Target, the sulfurtransferase TusA from Alphaproteobacteria: MDEEVTILDATDLRCPLPVLRARKTLKDLPSGKFLDVFATDEAAPADFAAFCEETGHRLVKIAQNGKIYTIRLRRK

Starting nanobody (VHH): QLQLVESGGGLVQAGGSLRLSCTASGSFYNAGWFRQGPGKEREFVAYITYNSGTIYYADSVKGRFTISRDNAKNTLYLQMNSLKSEDTAVYYCAAVPLERPLQFVWGKGTRVTVSS

Computed backbone of the complex, before any changes:
Amino acid sequence: MDEEVTILDATDLRCPLPVLRARKTLKDLPSGKFLDVFATDEAAPADFAAFCEETGHRLVKIAQNGKIYTIRLRRK
Amino acid sequence: QLQLVESGGGLVQAGGSLRLSCTASGSFYNAGWFRQGPGKEREFVAYITYNSGTIYYADSVKGRFTISRDNAKNTLYLQMNSLKSEDTAVYYCAAVPLERPLQFVWGKGTRVTVSS
């Protein structure tokens, strides 16, 4: 069930590192594949919204549970 | 290549306890537990970072579950107390391998069923 979703661990990273790591990881994914980013920086949701608007990758959803954000992106 | 094997799942009545174990074939960085309930997406349960040792819990399990690790045994644990029917799920161990940082490797899962 998870073989098509790559999960990037960006915990304890602060702006701009989660986005920079996601940008690099997305370049290695085929178009249409998902990337989940596991982050703890409170800026991550807004940063990824801006990143997706800039790049054309899709922001599929943002979930928060405790201090963990899970941000799902789809490679353009 | 890092391999993870979960154990300790089973059937338990609500209010009961279970302890899950995850044994790794080698050392790992950050690690945690995720779960997937019937008809749901995989969700975060508990996570422990390697360098700082910071522990994170999902809100729904805070105060009931405890994550720990034993680096000498390459083993991750999840103590689950005061279990509820909504905790019913397949529980997956996830760890970040030393040789490929930042991406999780997953175990095959262990089933936990909480009956009322």
């Amino acid at each position: 069930m998870d073989e098509e979703v790559t999960i990037l661990d960006a915990t304890d990273l602060r702006c701009p590192l989660p986005v920079l790591r996601a940008r690099k990881t997305l370049k290695d994914l085929p178009s249409g594949k998902f990337l989940d980013v596991f982050a703890t920086d409170e800026a991550a949701p807004a940063d990824f919204a801006a990143f997706c608007e800039e790049t054309g990758h899709r922001l599929v959803k943002i979930a928060q549970n405790g201090k963990i954000y899970t941000i799902r992106l789809r490679r353009k | 290549q890092l391999q993870l094997v979960e154990s300790g799942g089973g059937l338990v009545q609500a209010g009961g306890s279970l302890r899950l174990s995850c044994t790794a074939s080698g050392s790992f960085y950050n690690a945690g537990w995720f779960r997937q309930g019937p008809g749901k997406e995989r969700e975060f349960v508990a996570y422990i970072t390697y360098n700082s040792g910071t522990i994170y819990y999902a809100d729904s399990v805070k105060g009931r579950f405890t994550i720990s690790r034993d680096n000498a045994k390459n083993t991750l644990y999840l103590q689950m107390n005061s279990l509820k029917s909504e905790d019913t799920a397949v529980y997956y161990c996830a760890a970040v391998p030393l040789e490929r940082p930042l991406q999780f490797v997953w175990g095959k899962g262990t089933r936990v069923t909480v009956s009322s």

The site centres on the target strand from Ile7 to Asp9, the following loop with Thr11 and Asp12, and neighbouring strands bearing Phe38, Asn65 and Ile68. Binder Leu102 and Phe104 pair backbone to backbone with target Asp9 and Ile7. Binder Asn30 and Tyr47 hydrogen-bond to target Asp9, while binder Phe34 and Phe44 rest against target Phe38. Numbering is sequential along each chain and follows no antibody scheme.

Structures and binding changes alike are computed predictions, not laboratory measurements. Each step applies one or more swaps to the incumbent, the best binder so far.

L102R+F104L is superior to the start by the score and becomes the incumbent. Arg102 gives up leucine's packing against target Leu8 and Arg21, but forms a salt bridge with Asp9, hydrogen-bonds to the backbone of Asp9 and Thr11, and contacts Leu13. These gains may offset the like charge of nearby target Arg21. Leu104 keeps target Ile7 but loses Asp9 and Phe38. Both positions retain their backbone pairing.

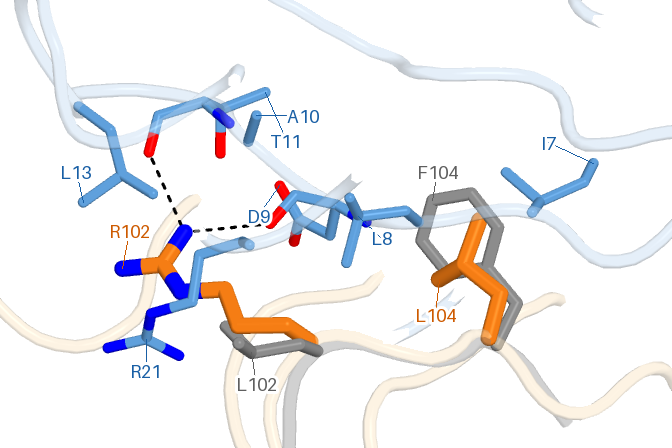
L102R+F104L near target Ile7, Asp9 and Arg21, with old side chains gray, new ones orange and target residues blue. In every panel, a dashed line is a polar contact in that particular model; some don't hold up in repeat predictions, and the text doesn't count them.

Q103L increases predicted affinity and is kept. Glutamine only grazes target Thr6, Ile7 and Thr25, whereas leucine settles against Leu8. A nonpolar side chain probably suits this hydrophobic spot on the strand better than an amide.

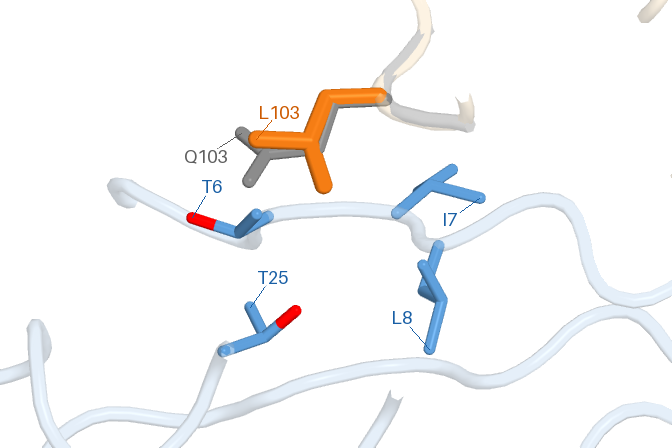
Q103L beside target Thr6, Ile7, Leu8 and Thr25.

T49R+R102L is predicted to be very damaging and is dropped. Arg49 forms salt bridges with target Asp9 and Asp12, while Leu102 gives up the existing bridge to Asp9. Binder Asn30 also loses its hydrogen bond to target Thr11 and its packing against Asp9, suggesting that the relocated arginine disturbs its neighbours.

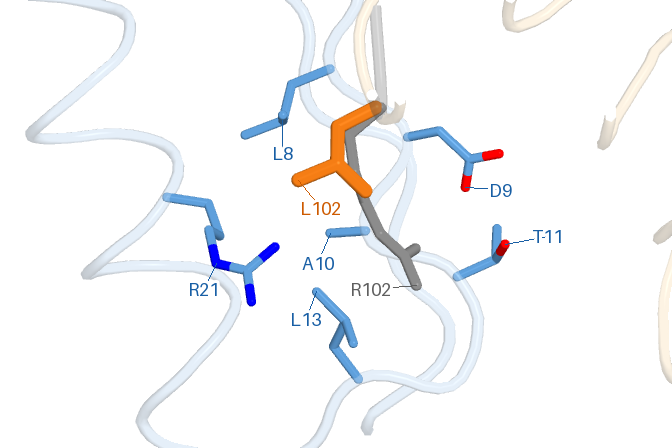
R102L near target Leu8, Asp9 and Arg21.

With N30H+Y47H+R102M, predicted affinity decreases sharply, and the incumbent stands. All three original side chains make polar contacts with target Asp9. The variant cannot be placed reliably, so its contacts are unknown and no single swap can be blamed.

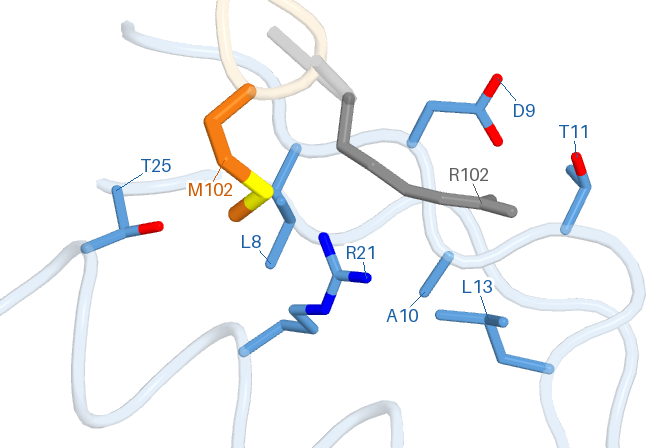
R102M laid onto the earlier design's pose, near target Asp9, Leu13 and Arg21.

Y56I is far inferior by the score and is discarded. Tyrosine hydrogen-bonds to target Asp12 and lies against Thr40, Lys67 and Ile68; isoleucine retains only Ile68. Binder Asp59 loses a backbone hydrogen bond to target Asn65, while binder Tyr47 and Trp106 gain packing. These shifts alone may not explain so large a drop.

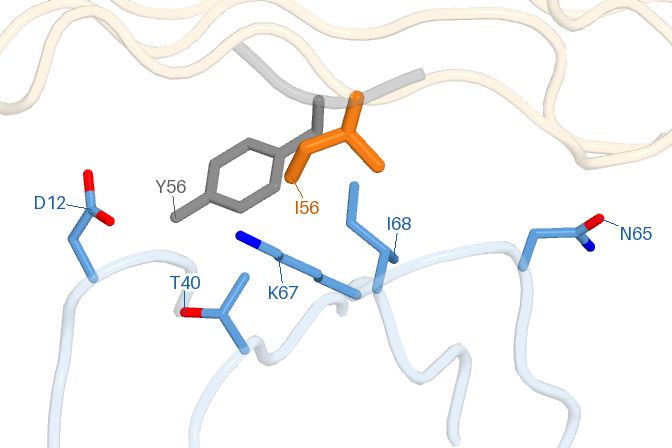
Y56I among target Asp12, Thr40, Lys67 and Ile68.

T49L+Y56V is predicted to be advantageous, and both swaps carry forward. Leu49 rests on target Thr11, and Val56 on target Asn65 and Ile68. Binder positions 49, 52 and 56 all lose hydrogen bonds to target Asp12, so those bonds appear dispensable. The contrast with Y56I could reflect valine's smaller size, the accompanying leucine, or both.

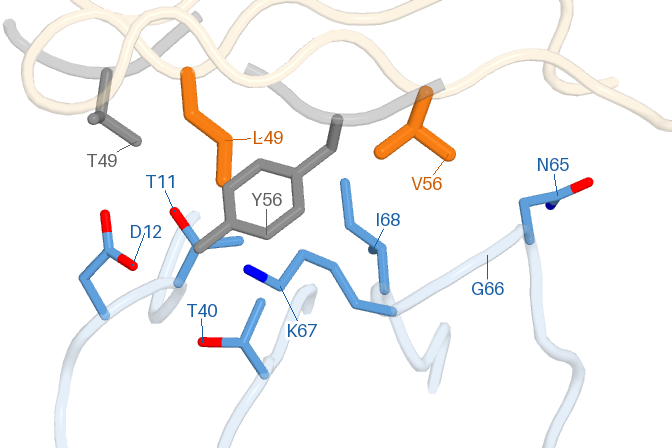
T49L+Y56V with target Thr11, Asp12, Asn65 and Ile68.

Y47F+R102P decreases predicted affinity and is not adopted. Phe47 still contacts target Phe38 and Ile68 but lacks the hydroxyl that bonds to Asp9. Pro102 preserves the backbone pairing and meets target Leu8, without arginine's polar contacts. Withdrawing both side chains from target Asp9 plausibly accounts for the decline.

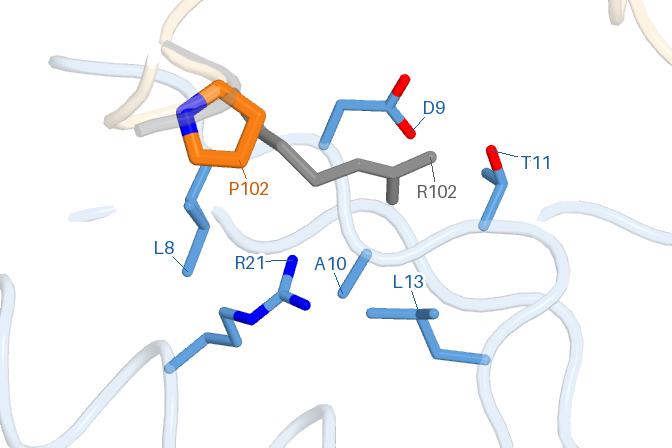
R102P beside target Leu8, Asp9 and Thr11.

N30E is predicted to be severely damaging, leaving the incumbent unchanged. Asparagine hydrogen-bonds to target Asp9 and Thr11, whereas the variant has no dependable modelled pose. Glutamate is longer and would bring negative charge next to target Asp9, so crowding and repulsion are both possible causes.

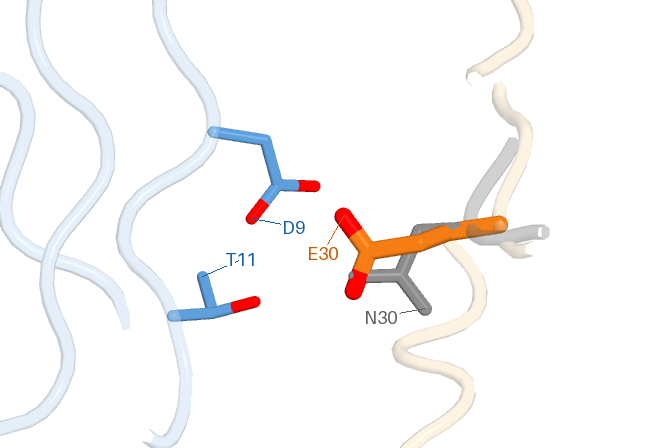
N30E laid onto the earlier design's pose, beside target Asp9 and Thr11.

T54S+V56Y+R102L is markedly inferior by the score and is set aside. Ser54 loses contact with target Lys67. Tyr56 returns to target Thr40 and Lys67 without recovering its bond to Asp12, and Leu102 keeps only the backbone pairing with target Asp9. Other contacts are gained elsewhere, and the cause of the drop remains unresolved.

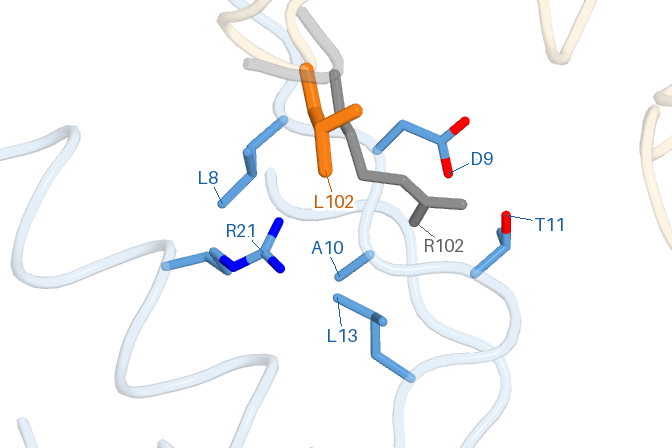
R102L with target Asp9, Thr11 and Leu13.

After N30Q+V56L, predicted affinity decreases steeply, and neither swap is kept. Each lengthens a side chain while preserving its chemistry, one facing target Asp9 and Thr11, the other target Asn65 and Ile68. Space may be tight at either site, but there is no trustworthy pose to confirm this.

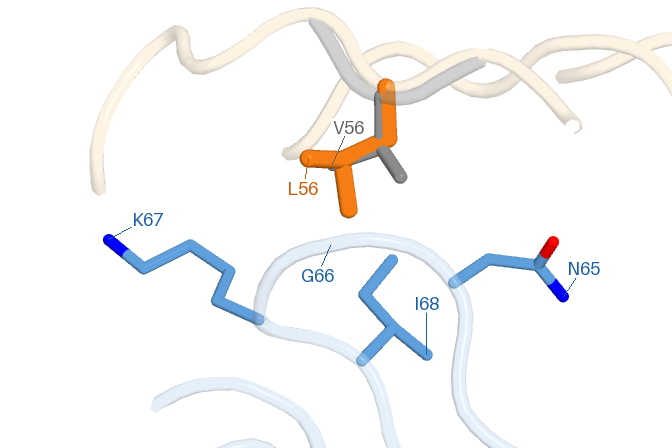
V56L laid onto the earlier design's pose, near target Asn65 and Ile68.

Y47T is far inferior to the incumbent by the score and is rejected. Tyrosine bonds to target Asp9 while its ring lies against Phe38 and Ile68. The variant's placement is uncertain, but threonine, despite its hydroxyl, is probably too short to span these polar and hydrophobic partners.

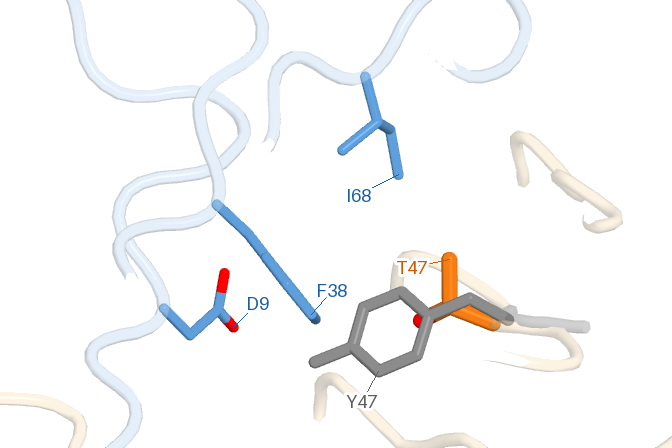
Y47T with target Asp9, Phe38 and Ile68.

I55T+R102G increases predicted affinity, giving a new incumbent. Binder position 55 has no persistent target contact before or after. Gly102 retains the backbone pairing with target Asp9 but loses every side-chain interaction. The contacts do not explain the gain, although it suggests that the salt bridge is not essential.

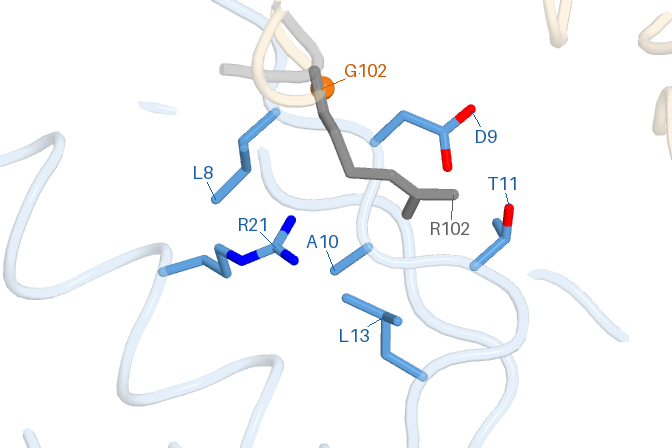
R102G near target Asp9, Leu13 and Arg21.

L98V+R100G+G102R is superior by the score and is carried forward. Arg102 recovers its salt bridge to target Asp9, its bonds to the loop backbone and its contact with Leu13, now without a close approach to target Arg21. Binder positions 98 and 100 make no stable target contact in either form, but might contribute through loop shape or charge.

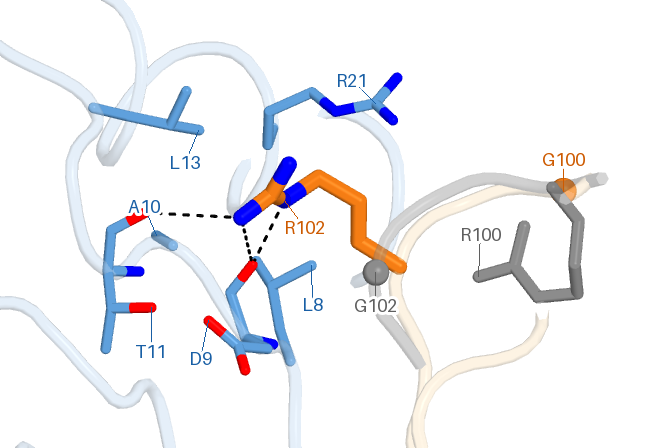
R100G+G102R with target Asp9, Thr11, Leu13 and Arg21.

P101Y+R102Y is predicted to be damaging, so the incumbent remains. Tyr101 merely brushes target Leu8, much as proline does. Tyr102 keeps the backbone pairing and leans on target Arg21, which may be a poor exchange for arginine's contacts, though the step does not separate the two swaps.

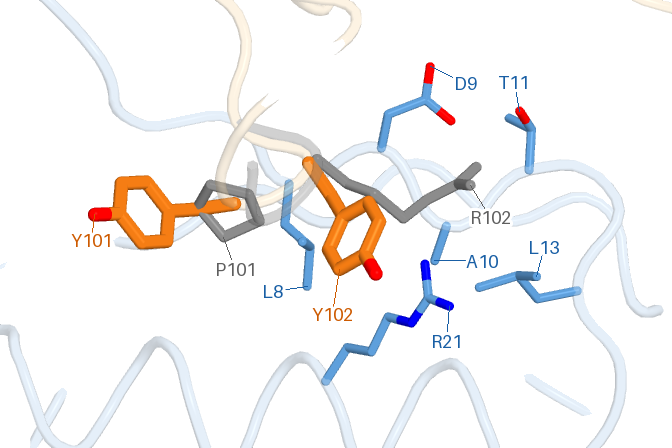
P101Y+R102Y beside target Leu8, Asp9 and Arg21.

Y47M+G100L greatly decreases predicted affinity and is dropped. Met47 still reaches target Phe38 but loses Ile68 and the hydrogen bond to Asp9. Leu100 hardly meets target Arg21. The lost tyrosine contacts are a plausible cause, though replacing a loop glycine could also matter.

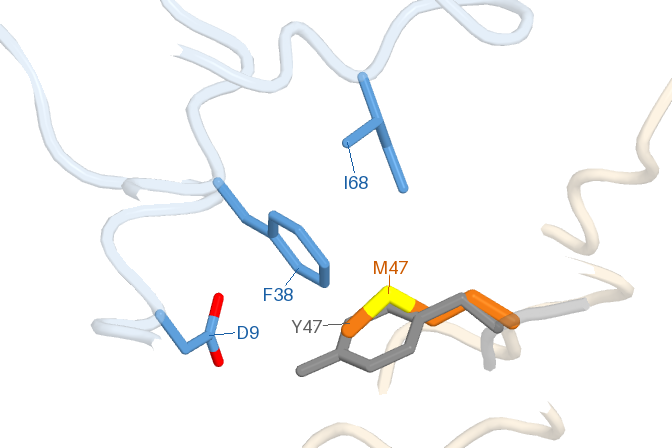
Y47M among target Asp9, Phe38 and Ile68.

Y47R+R102I is predicted to be highly damaging and is not retained. The swaps remove two side chains that engage target Asp9 and put a charge where tyrosine meets target Phe38 and Ile68. No reliable pose emerges, so whether Arg47 could reach the aspartate is unknown.

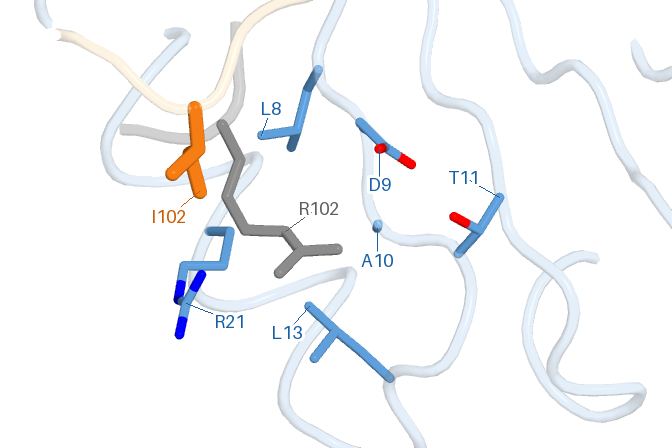
R102I near target Leu8, Asp9 and Leu13.

Y47F+R102L+L104W is much inferior by the score, and the incumbent holds. Trp104 adds packing against target Asp9 and Phe38, while binder Phe44 loses its contact with that phenylalanine. Phe47 and Leu102 forfeit the hydrogen bond and salt bridge to target Asp9. Extra hydrophobic bulk apparently cannot replace these polar partners.

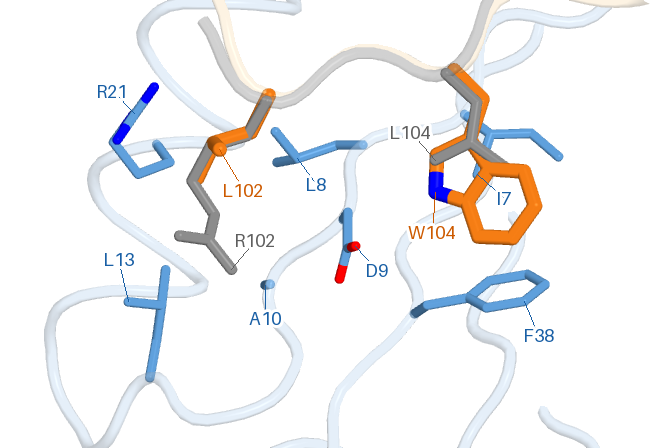
R102L+L104W with target Ile7, Asp9, Arg21 and Phe38.

With N30Y+G100A+P101G, predicted affinity decreases heavily, and the variant is discarded. Its binding geometry cannot be assigned with confidence. Tyrosine may be too bulky for asparagine's place beside target Asp9 and Thr11, while the other swaps, at positions with little target contact, could alter the binder loop's conformation.

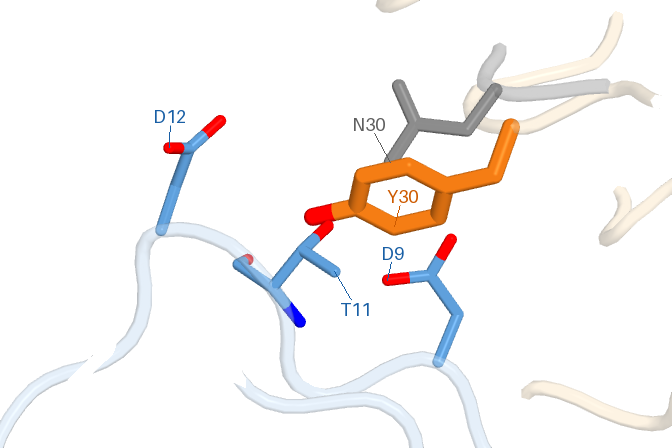
N30Y laid onto the earlier design's pose, near target Asp9, Thr11 and Asp12.

Y47T+T54Q+L103I is predicted to be strongly damaging and is not kept. In the incumbent, Tyr47 bonds to target Asp9, Thr54 skims target Lys67 and Leu103 sits against target Leu8; the variant has no credible pose. Because Y47T alone is already very unfavourable, this step says little about the other swaps.

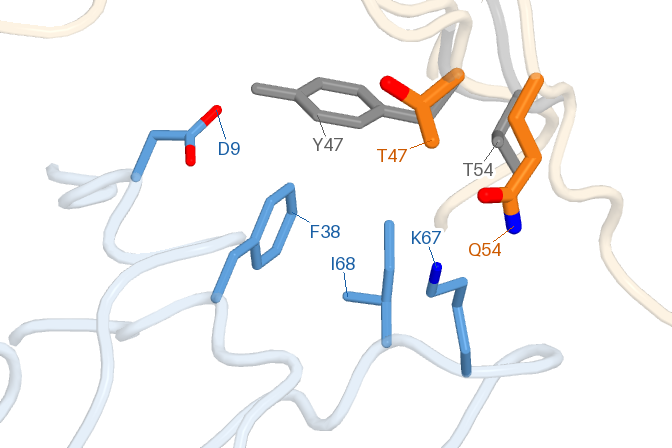
Y47T+T54Q with target Asp9, Phe38, Lys67 and Ile68.

The best design overall carries T49L+I55T+Y56V+L98V+R100G+L102R+Q103L+F104L. It is far superior to the start by the score, and its interface is predicted with confidence.

Final sequence: QLQLVESGGGLVQAGGSLRLSCTASGSFYNAGWFRQGPGKEREFVAYILYNSGTTVYADSVKGRFTISRDNAKNTLYLQMNSLKSEDTAVYYCAAVPVEGPRLLVWGKGTRVTVSS

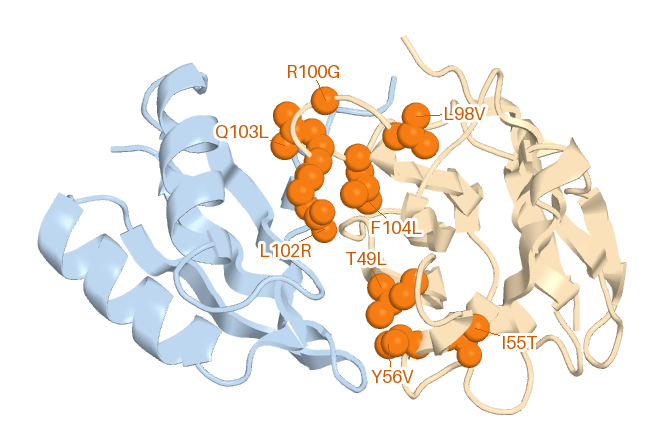
The whole final complex, with the target pale blue, the binder pale orange and side chains that differ from the start as orange spheres.

The predictions favour a binder that gives target Asp9 well-fitted polar partners. Binder position 30 suits a small neutral amide, asparagine, which also bonds to target Thr11. Binder position 47 suits tyrosine, with a hydroxyl for target Asp9 and a ring for Phe38 and Ile68. Binder residues 102 to 104 carry the backbone pairing along the target strand. Arginine at 102 adds a salt bridge to target Asp9, although glycine is accepted in one combination, and leucines at 103 and 104 cover target Leu8 and Ile7.

Around this core, the favoured contacts are largely nonpolar. Binder Phe34 and Phe44 cover target Phe38, and binder Trp106 covers target Val5 and Ile7, though no swap tests them. Leucine at binder position 49 and valine at 56 are favoured as a pair, even without hydrogen bonds to target Asp12. The predictions argue against negative charge or added length at binder position 30, against replacing binder Tyr47, and against isoleucine at 56 as a lone swap. They also disfavour combinations that exchange the polar side chains around target Asp9 for hydrophobic bulk.